# A minibinder against archaeal ribosomal protein uL23

The binder covered a surface of uL23, a protein of the archaeal large ribosomal subunit, formed by two helical stretches and their neighbouring loops. Hydrophobic side chains lay there alongside acidic ones. Every structure and outcome below was computed, with effects on binding inferred from predicted complexes rather than measured.

Target sequence: MKSHDVILYPLMTERSVNMIENENKLVFIVDRRATKLDVTKAVRELYSVEAEKVNTLITRDSTKKAFVKLKEGFDASDLAIRLGLL

Starting binder, 93 residues: SDLFDTPAQTKRRLRRAILLLLVLWVDLSKGLSREEIEEAAEYVIKAAGERHGRVVKAQFRKHFIEGGGSEAAARAAVKAIRRYLMRELAKVQ

Predicted complex (target, then binder):
Amino acid sequence: MKSHDVILYPLMTERSVNMIENENKLVFIVDRRATKLDVTKAVRELYSVEAEKVNTLITRDSTKKAFVKLKEGFDASDLAIRLGLL
Amino acid sequence: SDLFDTPAQTKRRLRRAILLLLVLWVDLSKGLSREEIEEAAEYVIKAAGERHGRVVKAQFRKHFIEGGGSEAAARAAVKAIRRYLMRELAKVQ
């Protein structure tokens, strides 16, 4: 699966901000067919960051969330600020 | 009080303020009341700390309150505050 088809957009909420700061973890909305490996490859290719761990879940409205913990050396806050598209 | 913050503590505070500002930016597309926008701005002001929070509050007043309290005014305020916070973040060693 192409990396631009895997990551749909970052989820920005007060809860996801707390994860960025406290856990070095970002939340993305991803294609429902995307695997954890697809997400790991996508963040590497699109954002030049390495994931330590990826967890996924499907919400009631049929969207898939990917919780992407970054390896030490990569800063989720810096990435989120760049992705914020102001 | 943030008078004795280390550079790392200052960076963390500014980054949190910028992240909360991004939450407000996204939420504006969902249709916020004036009261909800003011409440969200207060979270940004508090997160920025005392010194930077005073400037954030002044920017919010200038662009949103004095700009008539519209969604366009809120977006202008967010852009101005982001510019300020990013400049301050870049100064921290």

Helix 1 of the binder supplied most of the starting interface. Its Arg15 and Arg16 paired with acidic target residues, while Ile18, Leu19, Leu22, Val23 and Trp25 made packing contacts, joined by Arg82 and Met86 from helix 4. Each variant introduced one substitution into the baseline, the best design up to that point.

## 1. Methionine 86 to tryptophan

Changing binder methionine 86 to tryptophan made the design far less likely to bind, by the model. Met86, on helix 4, had rested against target Ile81, and the variant could not be placed reliably on the target. A rigid indole ring may have been too bulky for a space that suited a flexible chain.

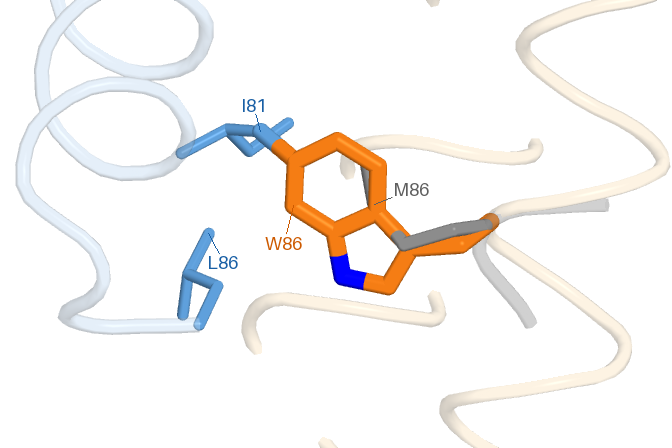
Binder methionine 86 (gray) to tryptophan (orange), with target Ile81 and Leu86 in blue. These views use one predicted model apiece and draw its polar contacts as dashes; the discussion ignores those that don't recur across predictions.

## 2. Methionine 86 to phenylalanine

The substitution of binder methionine 86 to phenylalanine also ranked far lower. The model gave no dependable complex in which to check the contact with target Ile81. Since a smaller ring fared badly too, the position probably disfavored aromatic shape.

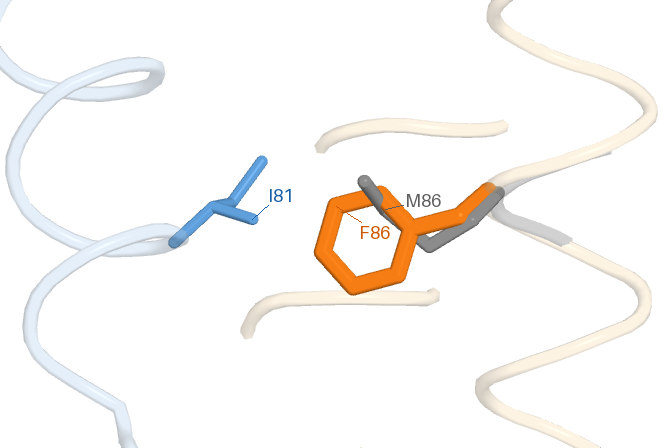
Binder methionine 86 to phenylalanine, overlaid on the baseline pose beside target Ile81.

## 3. Leucine 22 to lysine

With binder leucine 22 changed to lysine, the variant ranked far below the baseline. Leu22, on helix 1, had nestled against target Met12, Gly84 and Leu86, whereas the lysine variant had no well-defined placement. Burying a charge among these nonpolar loop residues was plausibly too costly.

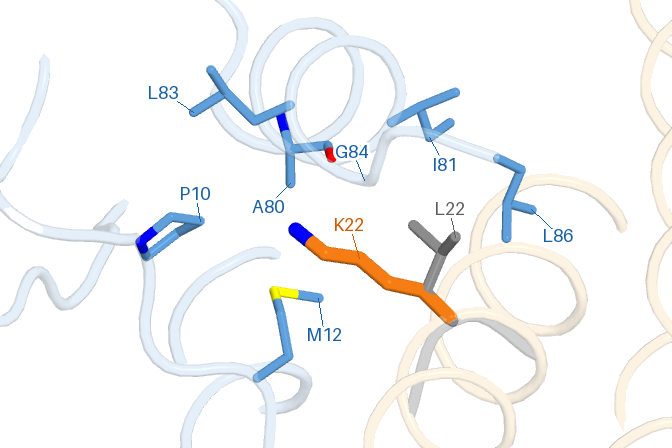
Binder leucine 22 to lysine, overlaid on the baseline pose near target Met12, Gly84 and Leu86.

## 4. Tyrosine 43 to lysine

Changing binder tyrosine 43 to lysine made the design far more likely to bind, by the model. Tyr43, on helix 2, had only grazed target Glu14. Lys43 lay against that glutamate and formed a salt bridge with it, so the gain probably came from giving an acidic side chain a complementary partner. This variant became the baseline.

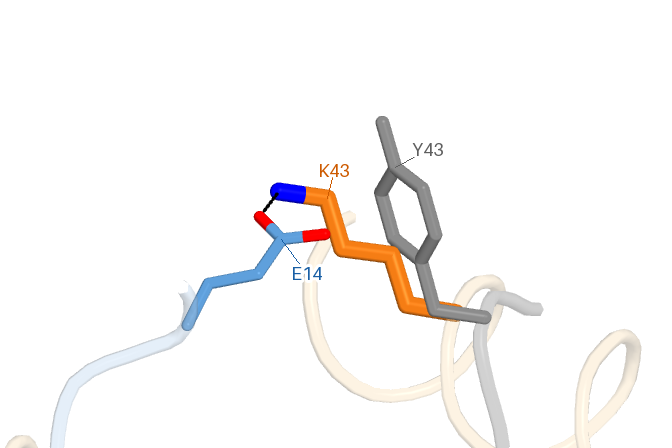
Binder tyrosine 43 to lysine, beside target Glu14.

## 5. Arginine 16 to threonine

Binder arginine 16 to threonine ranked far lower than the new baseline. From helix 1, Arg16 had hydrogen-bonded to target Asn18 and lain along Glu21, forming a salt bridge. With threonine, the model found no convincing arrangement. This short, neutral side chain presumably lacked the reach and charge to replace arginine.

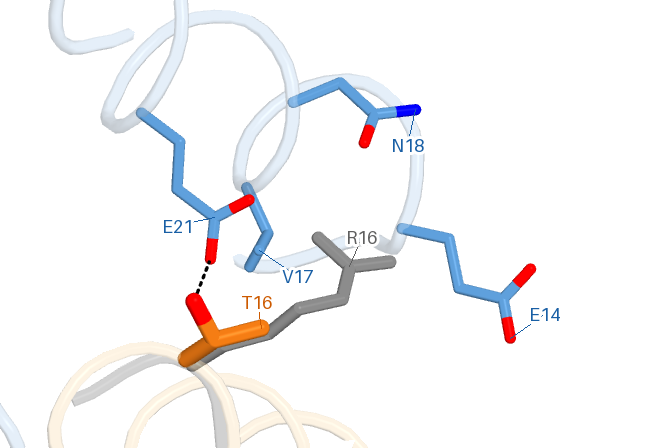
Binder arginine 16 to threonine, with target Glu14, Val17, Asn18 and Glu21.

## 6. Valine 26 to isoleucine

By the model, binding became far less likely on changing binder valine 26 to isoleucine. Val26, on helix 1, had just brushed target Met12. Ile26 made fuller contact with it, and binder Val78 gained contact with target Leu86. These contacts did not explain the drop, a reminder that added packing need not improve a design.

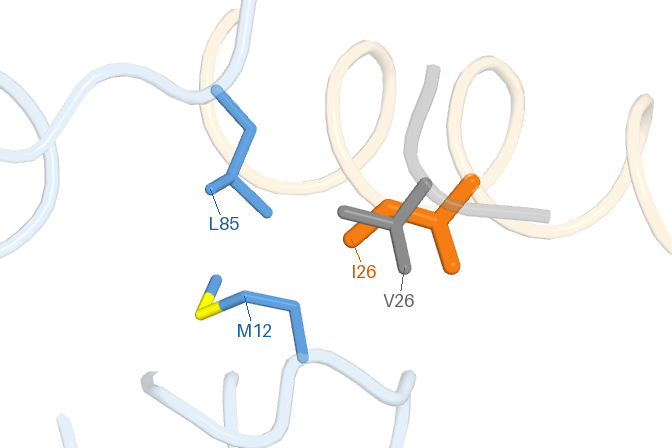
Binder valine 26 to isoleucine, with target Met12 and Leu85.

## 7. Leucine 22 to glutamine

With binder leucine 22 changed to glutamine, the variant ranked higher. In the baseline, Leu22 had leaned on target Gly84. Gln22 touched Met12 as well and hydrogen-bonded to the backbone of target Leu85. Elsewhere, binder Val78 met target Leu86, and binder Arg82 gained a hydrogen bond to the backbone of target Ile81.

Unlike lysine, glutamine offered a polar group without a charge, which may have suited a loop with accessible backbone. Gln22 joined Lys43 in the baseline.

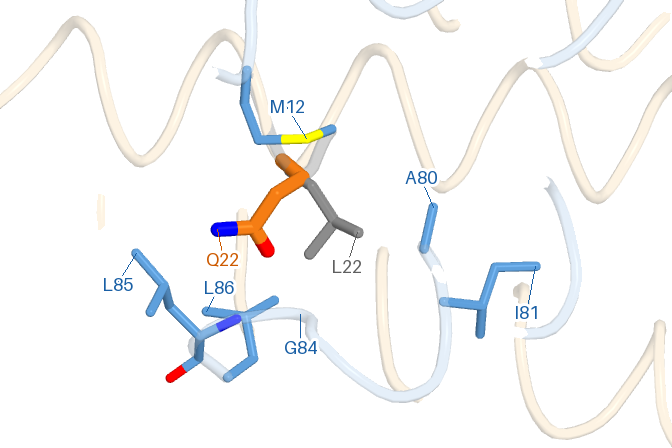
Binder leucine 22 to glutamine, with target Met12, Gly84, Leu85 and nearby residues.

## 8. Arginine 16 to histidine

The substitution of binder arginine 16 to histidine ranked far lower. His16 still touched target Glu21, but the salt bridge was gone, as was the hydrogen bond to target Asn18. Binder Gln22 also lost its bond to the backbone of target Leu85. Histidine is shorter than arginine and mostly uncharged, and contact alone was apparently not enough here.

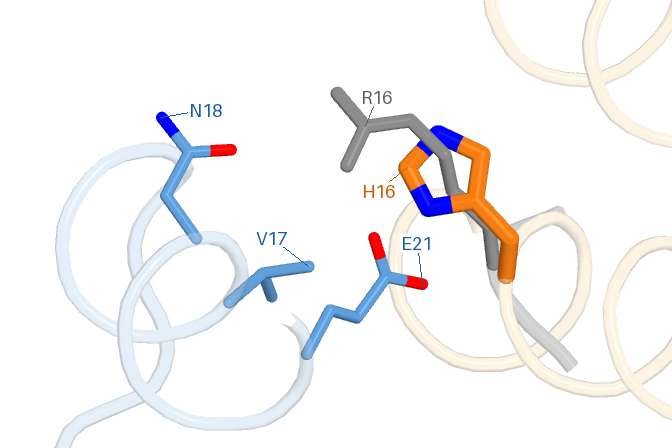
Binder arginine 16 to histidine, with target Val17, Asn18 and Glu21.

## 9. Leucine 19 to tyrosine

Changing binder leucine 19 to tyrosine left the design far less likely to bind, according to the model. In the baseline, Leu19 projected from helix 1 into a hydrophobic patch of target Val17, Ile20, Ala80 and Ile81. No trustworthy complex emerged with tyrosine, whose ring and hydroxyl probably fitted poorly between the target's helices.

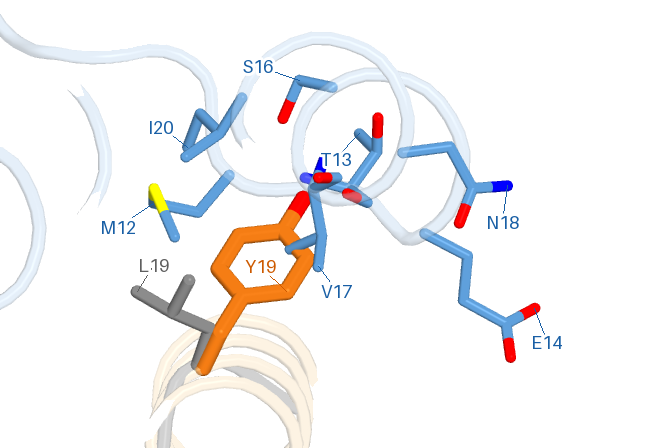
Binder leucine 19 to tyrosine, overlaid on the baseline pose near target Met12, Val17 and Ile20.

## 10. Arginine 82 to lysine

Binder arginine 82 to lysine ranked about level with the baseline. Arg82, on helix 4, had touched target Leu86 and hydrogen-bonded to the backbone of target Ile81. Lys82 kept the Leu86 contact and bonded to that residue's backbone instead, while binder Gln22 lost its contact with target Met12 and its bond to Leu85. Either long, positive hydrogen-bond donor seemed acceptable, and the baseline kept arginine.

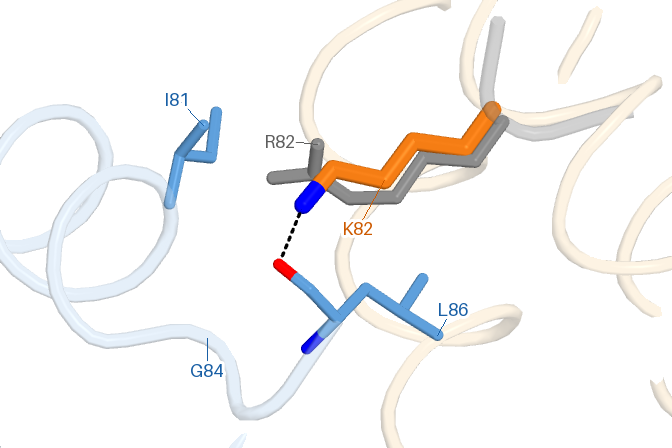
Binder arginine 82 to lysine, with target Ile81, Gly84 and Leu86.

## 11. Methionine 86 to glycine

When binder methionine 86 was changed to glycine, the design ranked far lower. No side chain remained to meet target Ile81, and the binder's placement became uncertain. Glycine may also have loosened helix 4. Together with the aromatic variants, this suggested a need for a side chain of moderate bulk.

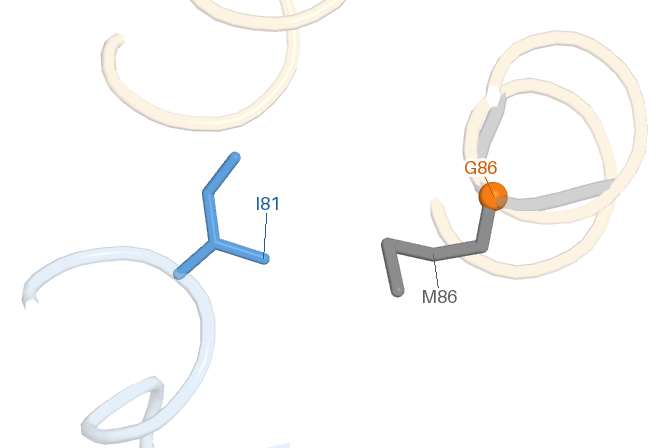
Binder methionine 86 to glycine, overlaid on the baseline pose beside target Ile81.

## 12. Leucine 19 to phenylalanine

Binder leucine 19 to phenylalanine made binding far less likely, by the model. Leucine's fit against target Val17, Ile20, Ala80 and Ile81 gave way to an unreliable complex. Phenylalanine lacks tyrosine's hydroxyl, so the size or flatness of the ring was the likelier problem in both variants.

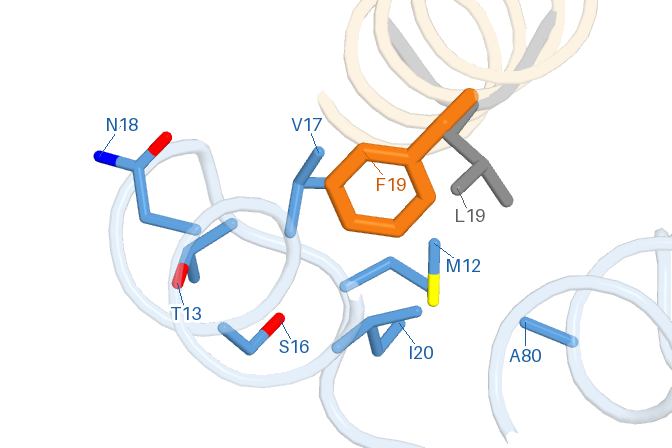
Binder leucine 19 to phenylalanine, overlaid on the baseline pose near target Val17, Ile20 and Ala80.

## 13. Arginine 82 to methionine

The variant with binder arginine 82 changed to methionine ranked far below the baseline. The model could not settle on how it met the target. Methionine might have mimicked arginine's packing against target Leu86, but it could not donate a hydrogen bond to the Ile81 backbone. Since lysine was tolerated, a donor, a positive charge or both appeared to matter.

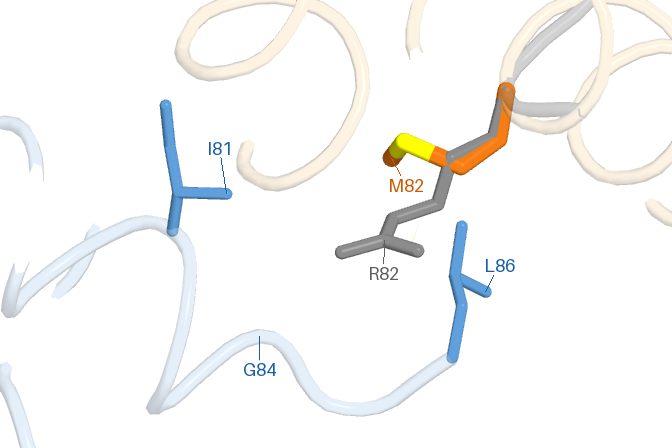
Binder arginine 82 to methionine, overlaid on the baseline pose with target Ile81, Gly84 and Leu86.

## 14. Arginine 16 to asparagine

Changing binder arginine 16 to asparagine produced a far lower ranking. Where arginine had engaged target Asn18 and Glu21, no credible interface was predicted. Asparagine can form hydrogen bonds, as can threonine and histidine, so polarity without length and charge seemed insufficient.

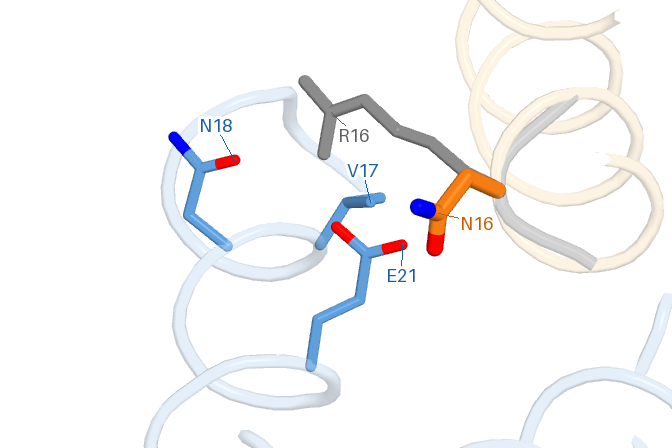
Binder arginine 16 to asparagine, with target Val17, Asn18 and Glu21.

## 15. Arginine 15 to lysine

Binder arginine 15 to lysine made the design more likely to bind, by the model. Like arginine, Lys15 on helix 1 formed salt bridges with target Asp75 and Asp78 and rested on Ile81. Elsewhere, binder Arg82 gained contact with target Leu85, while binder Val78 lost contact with target Leu86. With the same partners at position 15, the contacts did not clearly explain the gain. Lys15 was carried into the baseline.

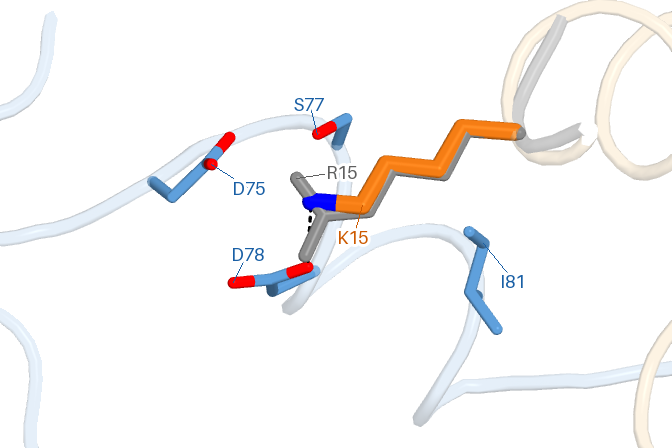
Binder arginine 15 to lysine, with target Asp75, Ser77, Asp78 and Ile81.

## 16. Leucine 19 to serine

With binder leucine 19 changed to serine, the variant ranked far lower. Its position on the target was left in doubt. Small, polar serine probably could not cover the patch at target Val17, Ile20, Ala80 and Ile81, which seemed to need nonpolar bulk as well as a suitable shape.

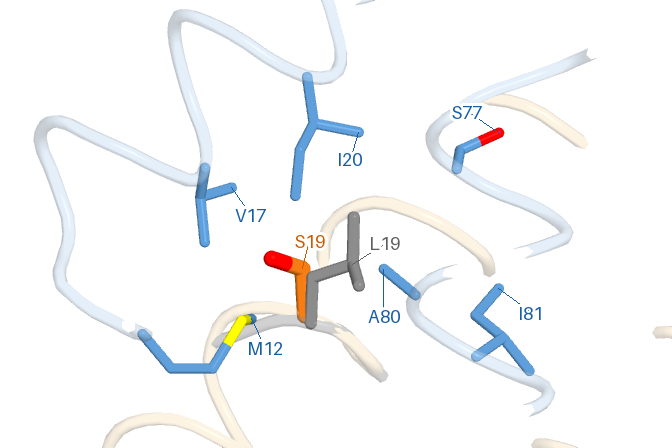
Binder leucine 19 to serine, overlaid on the baseline pose near target Val17, Ile20, Ala80 and Ile81.

## 17. Lysine 15 to tyrosine

Changing binder lysine 15 to tyrosine made binding far less likely, in the model's estimate. Lys15 had paired with target Asp75 and Asp78, and the variant yielded no reliable complex. Both lysine and arginine had made those salt bridges, so loss of the positive charge was a plausible cause.

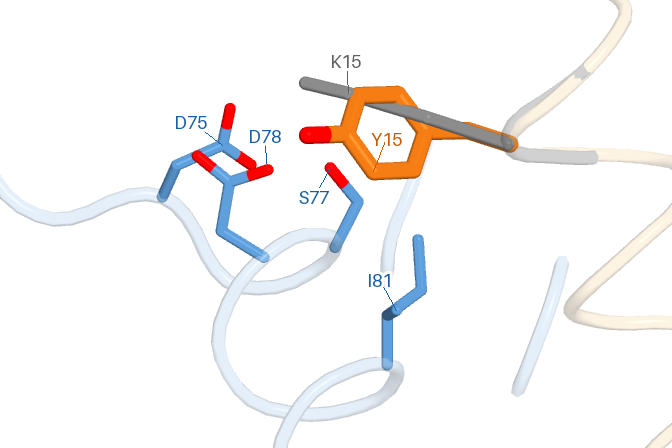
Binder lysine 15 to tyrosine, overlaid on the baseline pose with target Asp75, Ser77, Asp78 and Ile81.

## The best design

Variant 15 was the best overall and ranked far higher than the start. It combined tyrosine 43 to lysine, leucine 22 to glutamine and arginine 15 to lysine.

Final binder: SDLFDTPAQTKRRLKRAILLLQVLWVDLSKGLSREEIEEAAEKVIKAAGERHGRVVKAQFRKHFIEGGGSEAAARAAVKAIRRYLMRELAKVQ

Its interface was predicted with confidence. Binder Ile18 rested on target Ile81, binder Val23 met target Met12 and Thr13, and binder Trp25, Val78 and Arg82 gathered around target Leu85. Binder Gln22 still touched target Met12 and Gly84, but its hydrogen bond to Leu85 was not among the final contacts, so that bond remained a tentative explanation for its benefit.

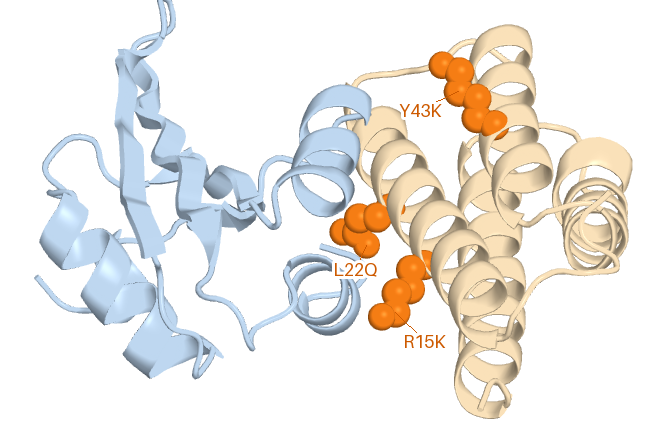
The whole final complex, with the target pale blue, the binder pale orange and the side chains that differ from the start as orange spheres.

## What this target wants from a binder

The predictions favored long, positive binder side chains facing the target's acidic residues: Lys15 against Asp75 and Asp78, Arg16 against Glu21 and neighbouring Asn18, and Lys43 against Glu14. On the hydrophobic surface they favored medium-sized, nonaromatic side chains, with binder Leu19 between the target's helices and binder Met86 on target Ile81. Near the target's terminal loop they favored hydrogen-bond donors, namely neutral glutamine at binder position 22 and arginine or lysine at 82.

The same predictions argued against giving up the binder's positive charge at 15, 16 or 82, and against lysine at 22 or isoleucine at 26. At 19 and 86, they disfavored both aromatic rings and very small residues.